The target was an HTH merR-type domain-containing protein from Bacillota.

Target sequence: MNIKEVAKKYELSEATIRYYEKVGLIPPVHRNSVGYRDFTQEDENWINFSKCMRMSGMSVDSLAEYISLFGQGDSTVARRKEILEEQQALIKSKLDDMQNTYDRISMKIDTYDEHLAKFEKELENQKENV

Starting minibinder sequence: QKYTKEEAIAIMQQMSPEQLQQFQRFMAIMRDDDDGGANEIEDILAPFLDMLDAGFDPDELAQ

Modelled complex:
């Protein structure tokens, strides 16, 4: 798959994909005989993973460290787990904040239902008194 | 993050002369890395800003 196809599939700019490779957010991508990047399924998996981690707020430095350690093999498994656990805690905090916002909006929606119910009841009472 | 041409121009107009030099160097690096794709200014801006936020210098990417 070429860079144009990958950019379209993962909704990234071609420049972002090149930048990911240069800063170590994906492993080096092999080039074909013409010199163009030729993405494998494994390369696409890394692009998707790194996009998701960056969107969740994982720093470039932490993500690049994780990917570098992954390339070093089984001796780094413990450190790689620690990096993901740190990121998981940060995501959990954001998830809790989003839940709190969702609950606050739900409460506000309920007050509008109460306003509508009170308004309808006032209309009914006015008709009865007339 | 994707930018329109108009959004990219507006952001570039707020850049310092030093940031513009870094942006020009970054663009040259991205365009020199030929892979048959395109490199429009509006497509280069988002990764450039990410590089600055991460504390990288454009010349570190040329290695």
């Amino acid at each position: 798959m070429n860079i144009k196809e990958v950019a379209k599939k993962y909704e990234l700019s071609e420049a972002t994909i090149r930048y990911y490779e240069k800063v170590g957010l994906i492993p080096p991508v092999h080039r074909n005989s013409v010199g163009y990047r030729d993405f494998t399924q494994e390369d696409e998996n890394w692009i998707n993973f790194s996009k998701c981690m960056r969107m969740s707020g994982m720093s470039v430095d932490s993500l690049a460290e994780y990917i570098s350690l992954f390339g070093q093999g089984d001796s780094t498994v413990a450190r790689r787990k620690e990096i993901l656990e740190e990121q998981q805690a940060l995501i959990k905090s954001k998830l809790d904040d989003m839940q709190n916002t969702y609950d606050r909006i739900s409460m506000k929606i309920d007050t509008y239902d109460e306003h509508l119910a009170k308004f309808e009841k006032e209309l009914e009472n006015q008709k009865e008194n007339v | 993050q994707k930018y329109t041409k108009e959004e990219a121009i507006a952001i570039m107009q707020q850049m310092s002369p030093e940031q513009l030099q870094q942006f020009q160097r970054f663009m040259a690096i991205m365009r020199d890395d030929d892979d048959g794709g395109a490199n429009e200014i509006e497509d280069i801006l988002a990764p450039f800003l990410d590089m600055l936020d991460a504390g990288f210098d454009p010349d570190e990417l040329a290695q």

All structures and binding outcomes described here were computed, not measured.

The first trial combined Gly36Met and Leu61Trp. Their predicted effect on binding, judged against the starting design as the reference, was a large reduction. Binder Gly36, in a loop, had grazed target Tyr36, while Leu61 in helix 4 had rested against target Lys22. The variant could not be placed reliably on the target, and either enlarged side chain might have been responsible.

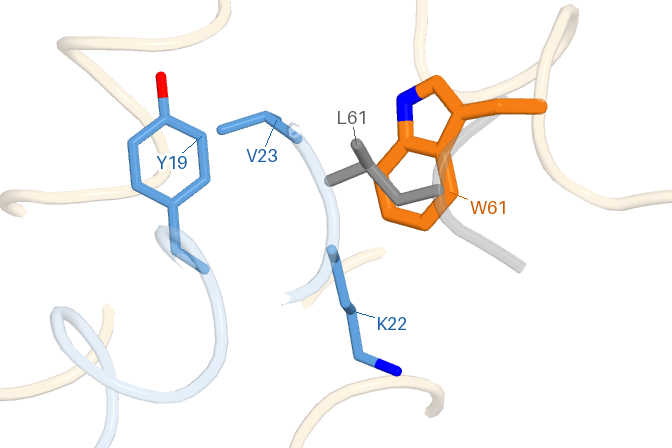
Leu61Trp is overlaid on the reference pose near target Tyr19, Lys22 and Val23, with the old side chain gray, the new one orange and target residues blue. The close-ups each come from a single predicted structure, whose polar contacts are dashed; the discussion ignores those that don't recur across predictions.

In trial 2, Asp35Glu and Leu61Glu seemed to diminish predicted affinity sharply. Binder loop residue Asp35 had lain against target Ile3 and formed salt bridges with Arg18 and Arg37. No dependable complex emerged. A longer side chain at 35 may have misplaced the charge, or glutamate at 61 may have packed less well than leucine.

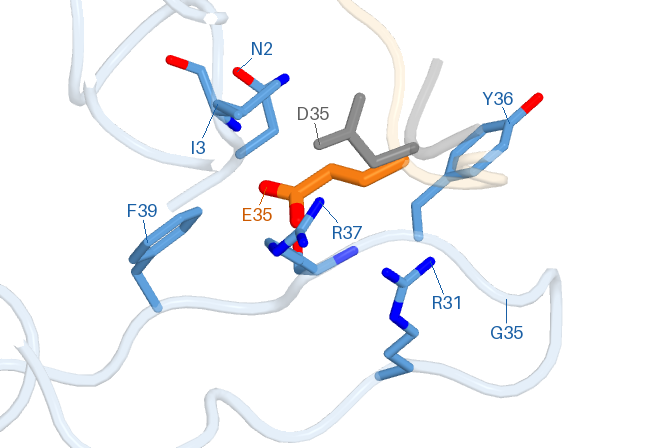
Asp35Glu is overlaid on the reference pose near target Ile3, Arg31, Tyr36 and Arg37.

Asn39Asp, in trial 3, yielded a binder predicted to grip the target more firmly than the reference. This loop residue's hydrogen bond to target Arg18 became a salt bridge. Aspartate adds charge with little change in shape, and the attraction apparently outweighed repulsion from nearby target Glu14. Elsewhere, binder Met30 and Asp33 gained backbone hydrogen bonds to target Arg18 and Arg37, respectively, while binder Asp34 lost its bond to target Arg31. The variant became the reference.

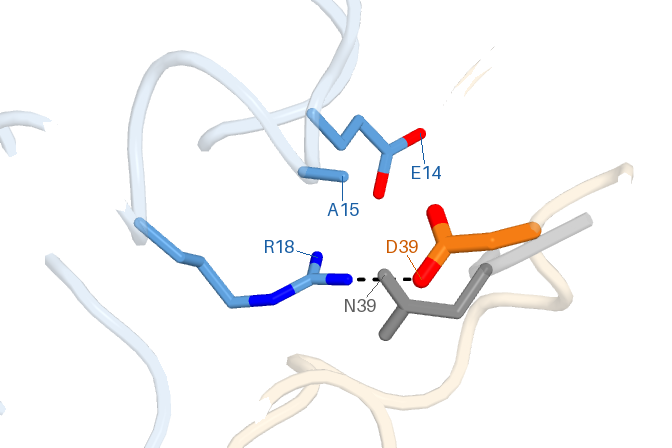
Asn39Asp is shown with target Glu14, Ala15 and Arg18.

With Asp34Pro in place in trial 4, predicted binding fell steeply. Binder Asp34 had only brushed target Arg18, so lost contacts hardly explained why the variant had no clear placement. Proline restricts backbone geometry and may have distorted the loop between the binder's salt-bridging Asp33 and Asp35.

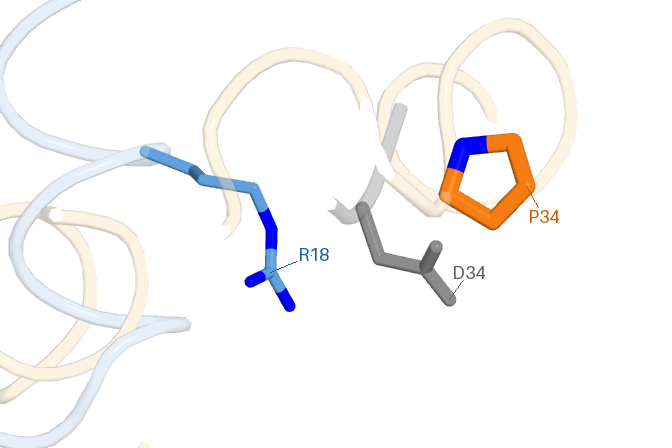
Asp34Pro is superimposed on the reference pose beside target Arg18.

Once Pro47Met was introduced in trial 5, the binder was predicted to bind far more loosely. Pro47, in binder helix 3, had nestled against target Ala15, Thr16 and Tyr19. The variant's position was uncertain, but methionine may have been too long for this close approach.

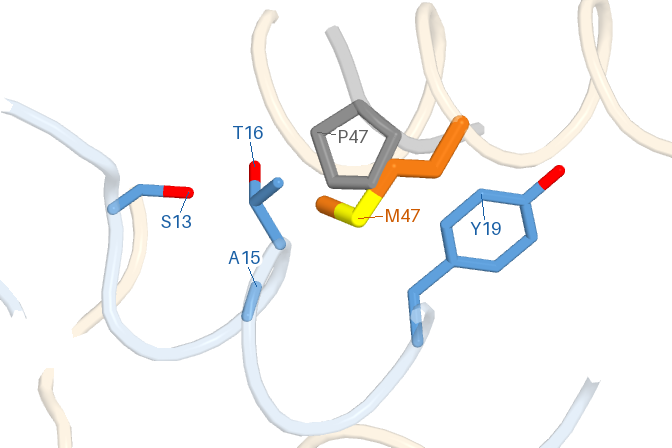
Pro47Met is shown with target Ser13, Ala15, Thr16 and Tyr19.

In trial 6, the computed effect of Asp39Thr on binding was a reduction. Threonine still hydrogen-bonded to target Arg18 but could not form the salt bridge. Like asparagine, it was neutral and fared worse than aspartate, suggesting that the charge itself mattered.

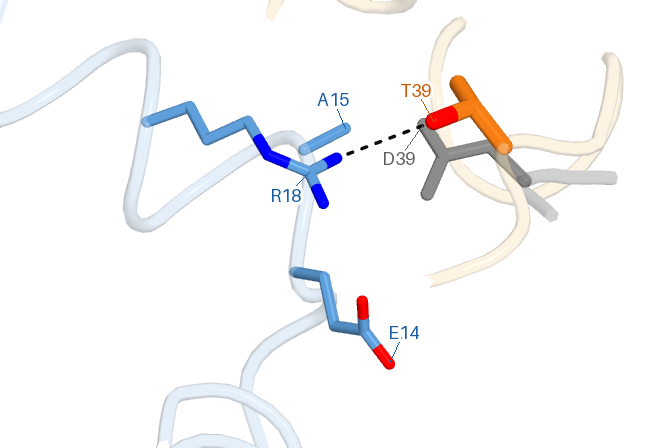
Asp39Thr is shown with target Glu14, Ala15 and Arg18.

Trial 7 paired Asp50Leu with Leu61Trp, which seemed to diminish modelled affinity greatly. Asp50, in binder helix 3, had made a hydrogen bond to target Tyr19 and a salt bridge with target Arg54; leucine scarcely reached either. The side chain at binder position 61 shifted from target Lys22 to Val23. Binder Met30 and Asp33 also lost contact with Lys22, and binder Met51 lost its backbone hydrogen bond to Tyr19. The missing polar interactions probably contributed, although neither mutation was isolated.

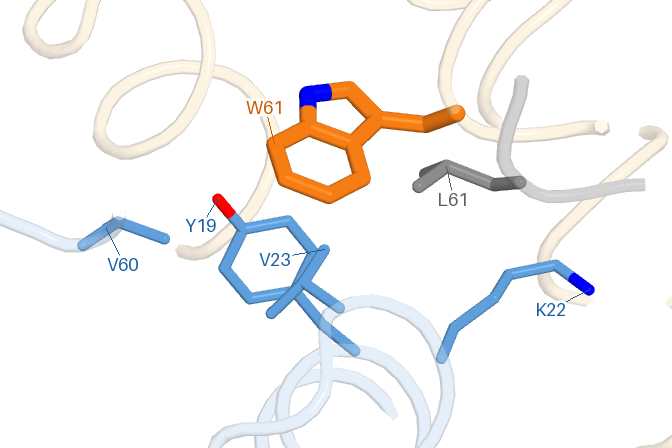
Leu61Trp is shown with target Tyr19, Lys22, Val23 and Val60.

Asp50Gln alone, in trial 8, yielded a binder expected to grip much less firmly than the reference. No reliable arrangement was found. Glutamine can form hydrogen bonds but is longer and uncharged, so the site by target Tyr19 and Arg54 appeared to prefer a short, acidic side chain.

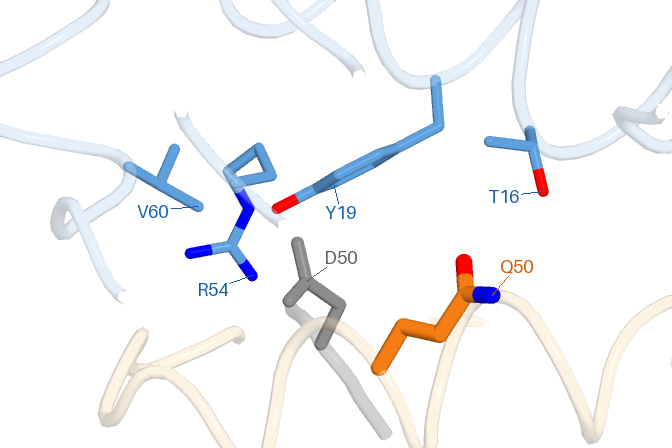
Asp50Gln is shown with target Thr16, Tyr19, Arg54 and Val60.

With Asp35Gln and Gly36Trp in place in trial 9, computed binding fell sharply, leaving the complex ill defined. In the reference, binder Asp35 had touched target Ile3 and Tyr36 and held target Arg37 by both a salt bridge and a hydrogen bond to its backbone. Either removing that charge or replacing the flexible glycine with a bulky ring could have unsettled the loop.

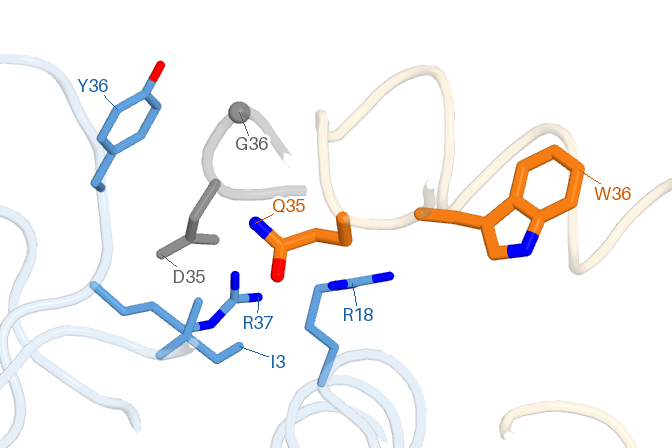
Asp35Gln and Gly36Trp are overlaid on the reference pose near target Ile3, Arg18, Tyr36 and Arg37.

Once Ala54Gln was made in trial 10, the binder was predicted to bind more tightly. Alanine, in binder helix 3, had simply touched target Val60. Glutamine preserved that contact and reached the valine's backbone with a hydrogen bond, the likely source of the gain. This variant, which retained Asn39Asp, became the reference.

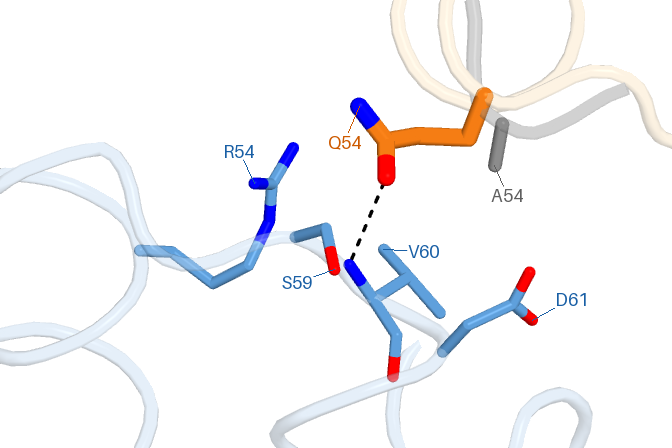
Ala54Gln is shown with target Arg54, Ser59, Val60 and Asp61.

In trial 11, the predicted effect of Pro47Ala with Phe56Trp was an improvement in binding. Alanine kept the contact with target Tyr19 but gave up Ala15 and Thr16, and binder Asp43 lost a backbone hydrogen bond to target Ser13. In the loop after binder helix 3, Phe56 had leaned on target Val60. Tryptophan covered both Val23 and Val60 and hydrogen-bonded to target Asp61, which a phenyl ring cannot do. These additions plausibly outweighed the losses, though neither mutation was tested alone. Both were carried into the new reference.

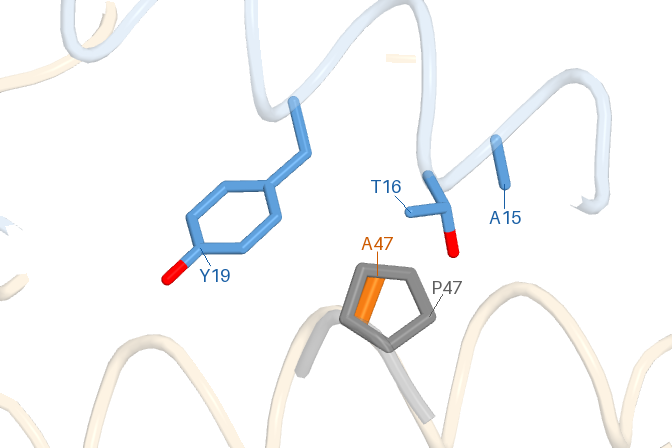
Pro47Ala is shown with target Ala15, Thr16 and Tyr19.

Gln54Trp, in trial 12, seemed to weaken predicted affinity severely. Binder Gln54 had lain against target Arg54 and Val60 while bonding to the latter's backbone. The variant lacked a trustworthy placement, perhaps because a large, rigid ring could not reproduce the fit of the slender amide.

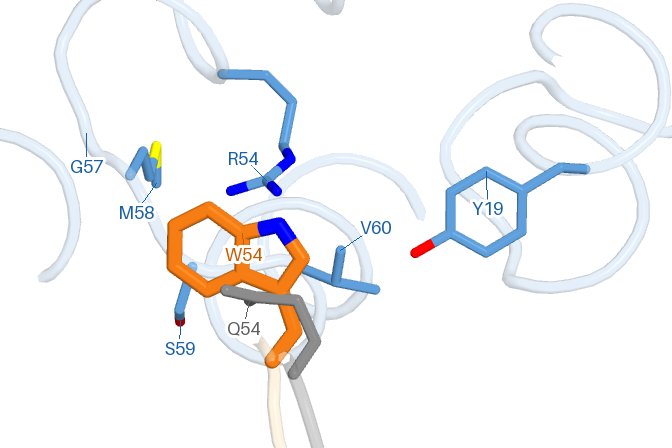
Gln54Trp is superimposed on the reference pose near target Tyr19, Arg54, Ser59 and Val60.

In trial 13, Asp50Leu and Met51Ile yielded a binder predicted to hold the target far less firmly, with no well-defined complex. Both original helix 3 residues had contacted target Tyr19. Removal of the Asp50 carboxylate was again a likely cause, although the branched isoleucine might also have disturbed packing around the tyrosine.

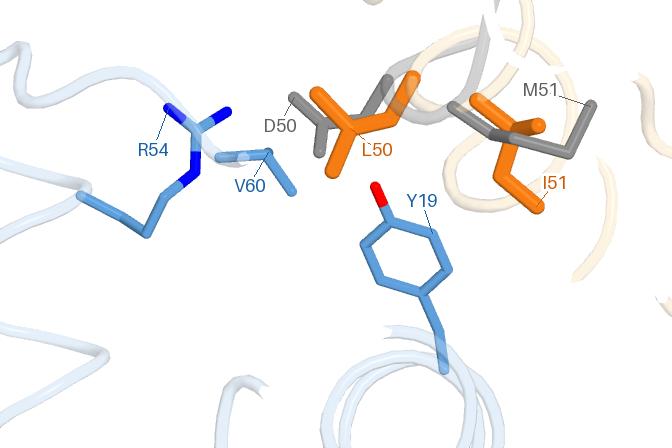
Asp50Leu and Met51Ile are shown with target Tyr19, Arg54 and Val60.

With Asp39Gly in place in trial 14, modelled binding dropped far below that of the reference, and the binder's position became uncertain. Glycine offered target Arg18 no side chain to pair with and may also have loosened the loop, which would account for a heavier penalty than threonine had incurred.

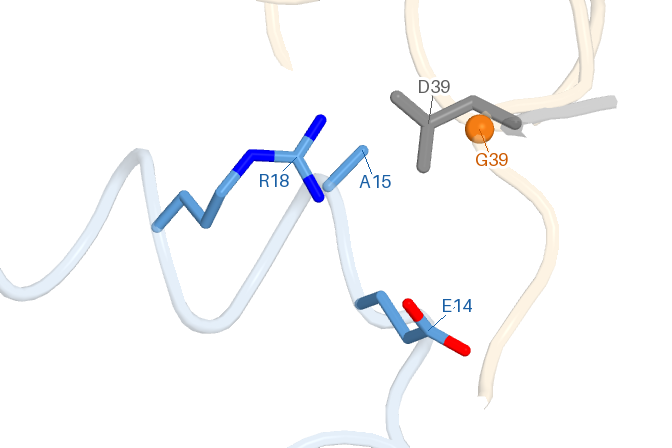
Asp39Gly is overlaid on the reference pose near target Glu14, Ala15 and Arg18.

Once Met30Tyr and Trp56Arg were introduced in trial 15, the binder was expected to bind much more loosely. Met30, in binder helix 2, had stretched across target Ala15, Arg18, Tyr19 and Lys22. Tyrosine hydrogen-bonded to the Ala15 backbone but lost touch with Tyr19 and Lys22. Binder Arg56 still contacted target Val23 and Val60 and formed a salt bridge with target Asp61. Elsewhere, binder Asp35 regained its salt bridge with target Arg18, while binder Asp33 and Met51 lost backbone hydrogen bonds. This mixed exchange did not clearly explain so large a decline.

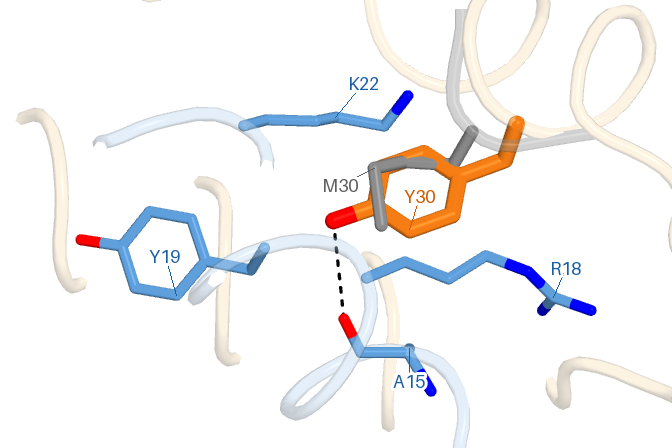
Met30Tyr is shown with target Ala15, Arg18, Tyr19 and Lys22.

In trial 16, the computed effect of Ala47Gly and Asp50Arg on binding was a large reduction. Both binder positions had contacted target Tyr19, and the variant could not be positioned with confidence. Glycine may have destabilized helix 3, while arginine would be expected to repel target Arg54, the aspartate's former partner.

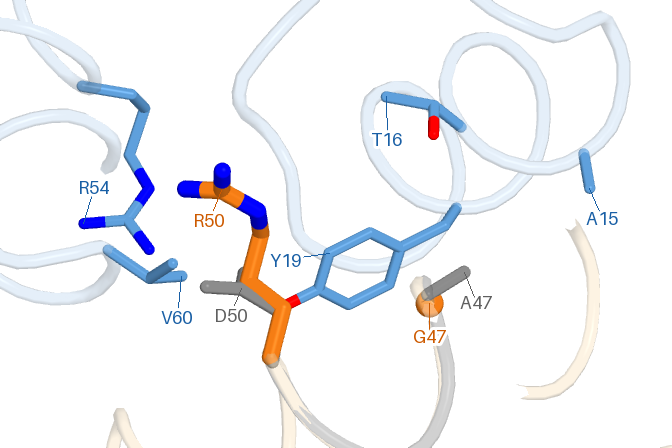
Ala47Gly and Asp50Arg are overlaid on the reference pose near target Ala15, Thr16, Tyr19 and Arg54.

Gln54Met, in trial 17, seemed to diminish predicted affinity greatly and gave no dependable complex. Methionine resembles glutamine in size but cannot donate a hydrogen bond to the backbone of target Val60. Since alanine had been tolerated without that bond, a large nonpolar side chain may itself have been unfavorable here.

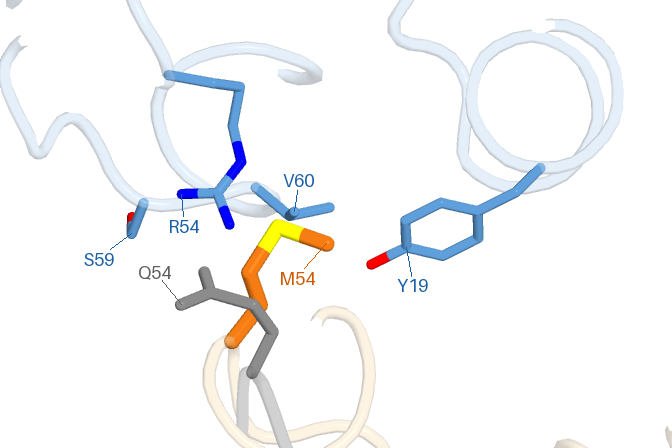
Gln54Met is superimposed on the reference pose near target Tyr19, Arg54, Ser59 and Val60.

The best design was the reference established in trial 11, carrying Asn39Asp, Pro47Ala, Ala54Gln and Phe56Trp. Its interface was modelled with confidence, and its predicted binding was far better than that of the starting design.

Final sequence: QKYTKEEAIAIMQQMSPEQLQQFQRFMAIMRDDDDGGADEIEDILAAFLDMLDQGWDPDELAQ

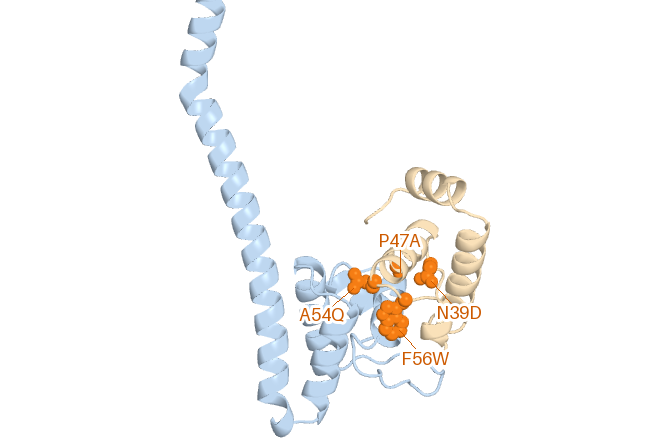
The final complex is shown with the target pale blue, the binder pale orange and the mutated side chains as orange spheres.

Against this target, the predictions favored an acidic binder loop facing a basic surface: Asp33 paired with target Lys22, Arg31 and Arg37, Asp35 with target Arg37, and Asp39 with target Arg18. Around target Tyr19, they favored a binder with flexible methionines at 30 and 51, a compact residue at 47, and an aspartate at 50 that also reached target Arg54. Near target Val60, the preferred side chains combined packing with hydrogen bonding, namely binder Gln54 and, in the company of Ala47, Trp56.

The predictions disfavored removing the negative charge at binder position 39 or 50, placing proline at 34, lengthening 47 to methionine, and putting a large nonpolar residue at 54. Substitutions at 30, 35, 36, 51 and 61, along with glycine at 47 and arginine at 56, also accompanied large predicted losses, but they were tried only in pairs, so their individual costs remained uncertain.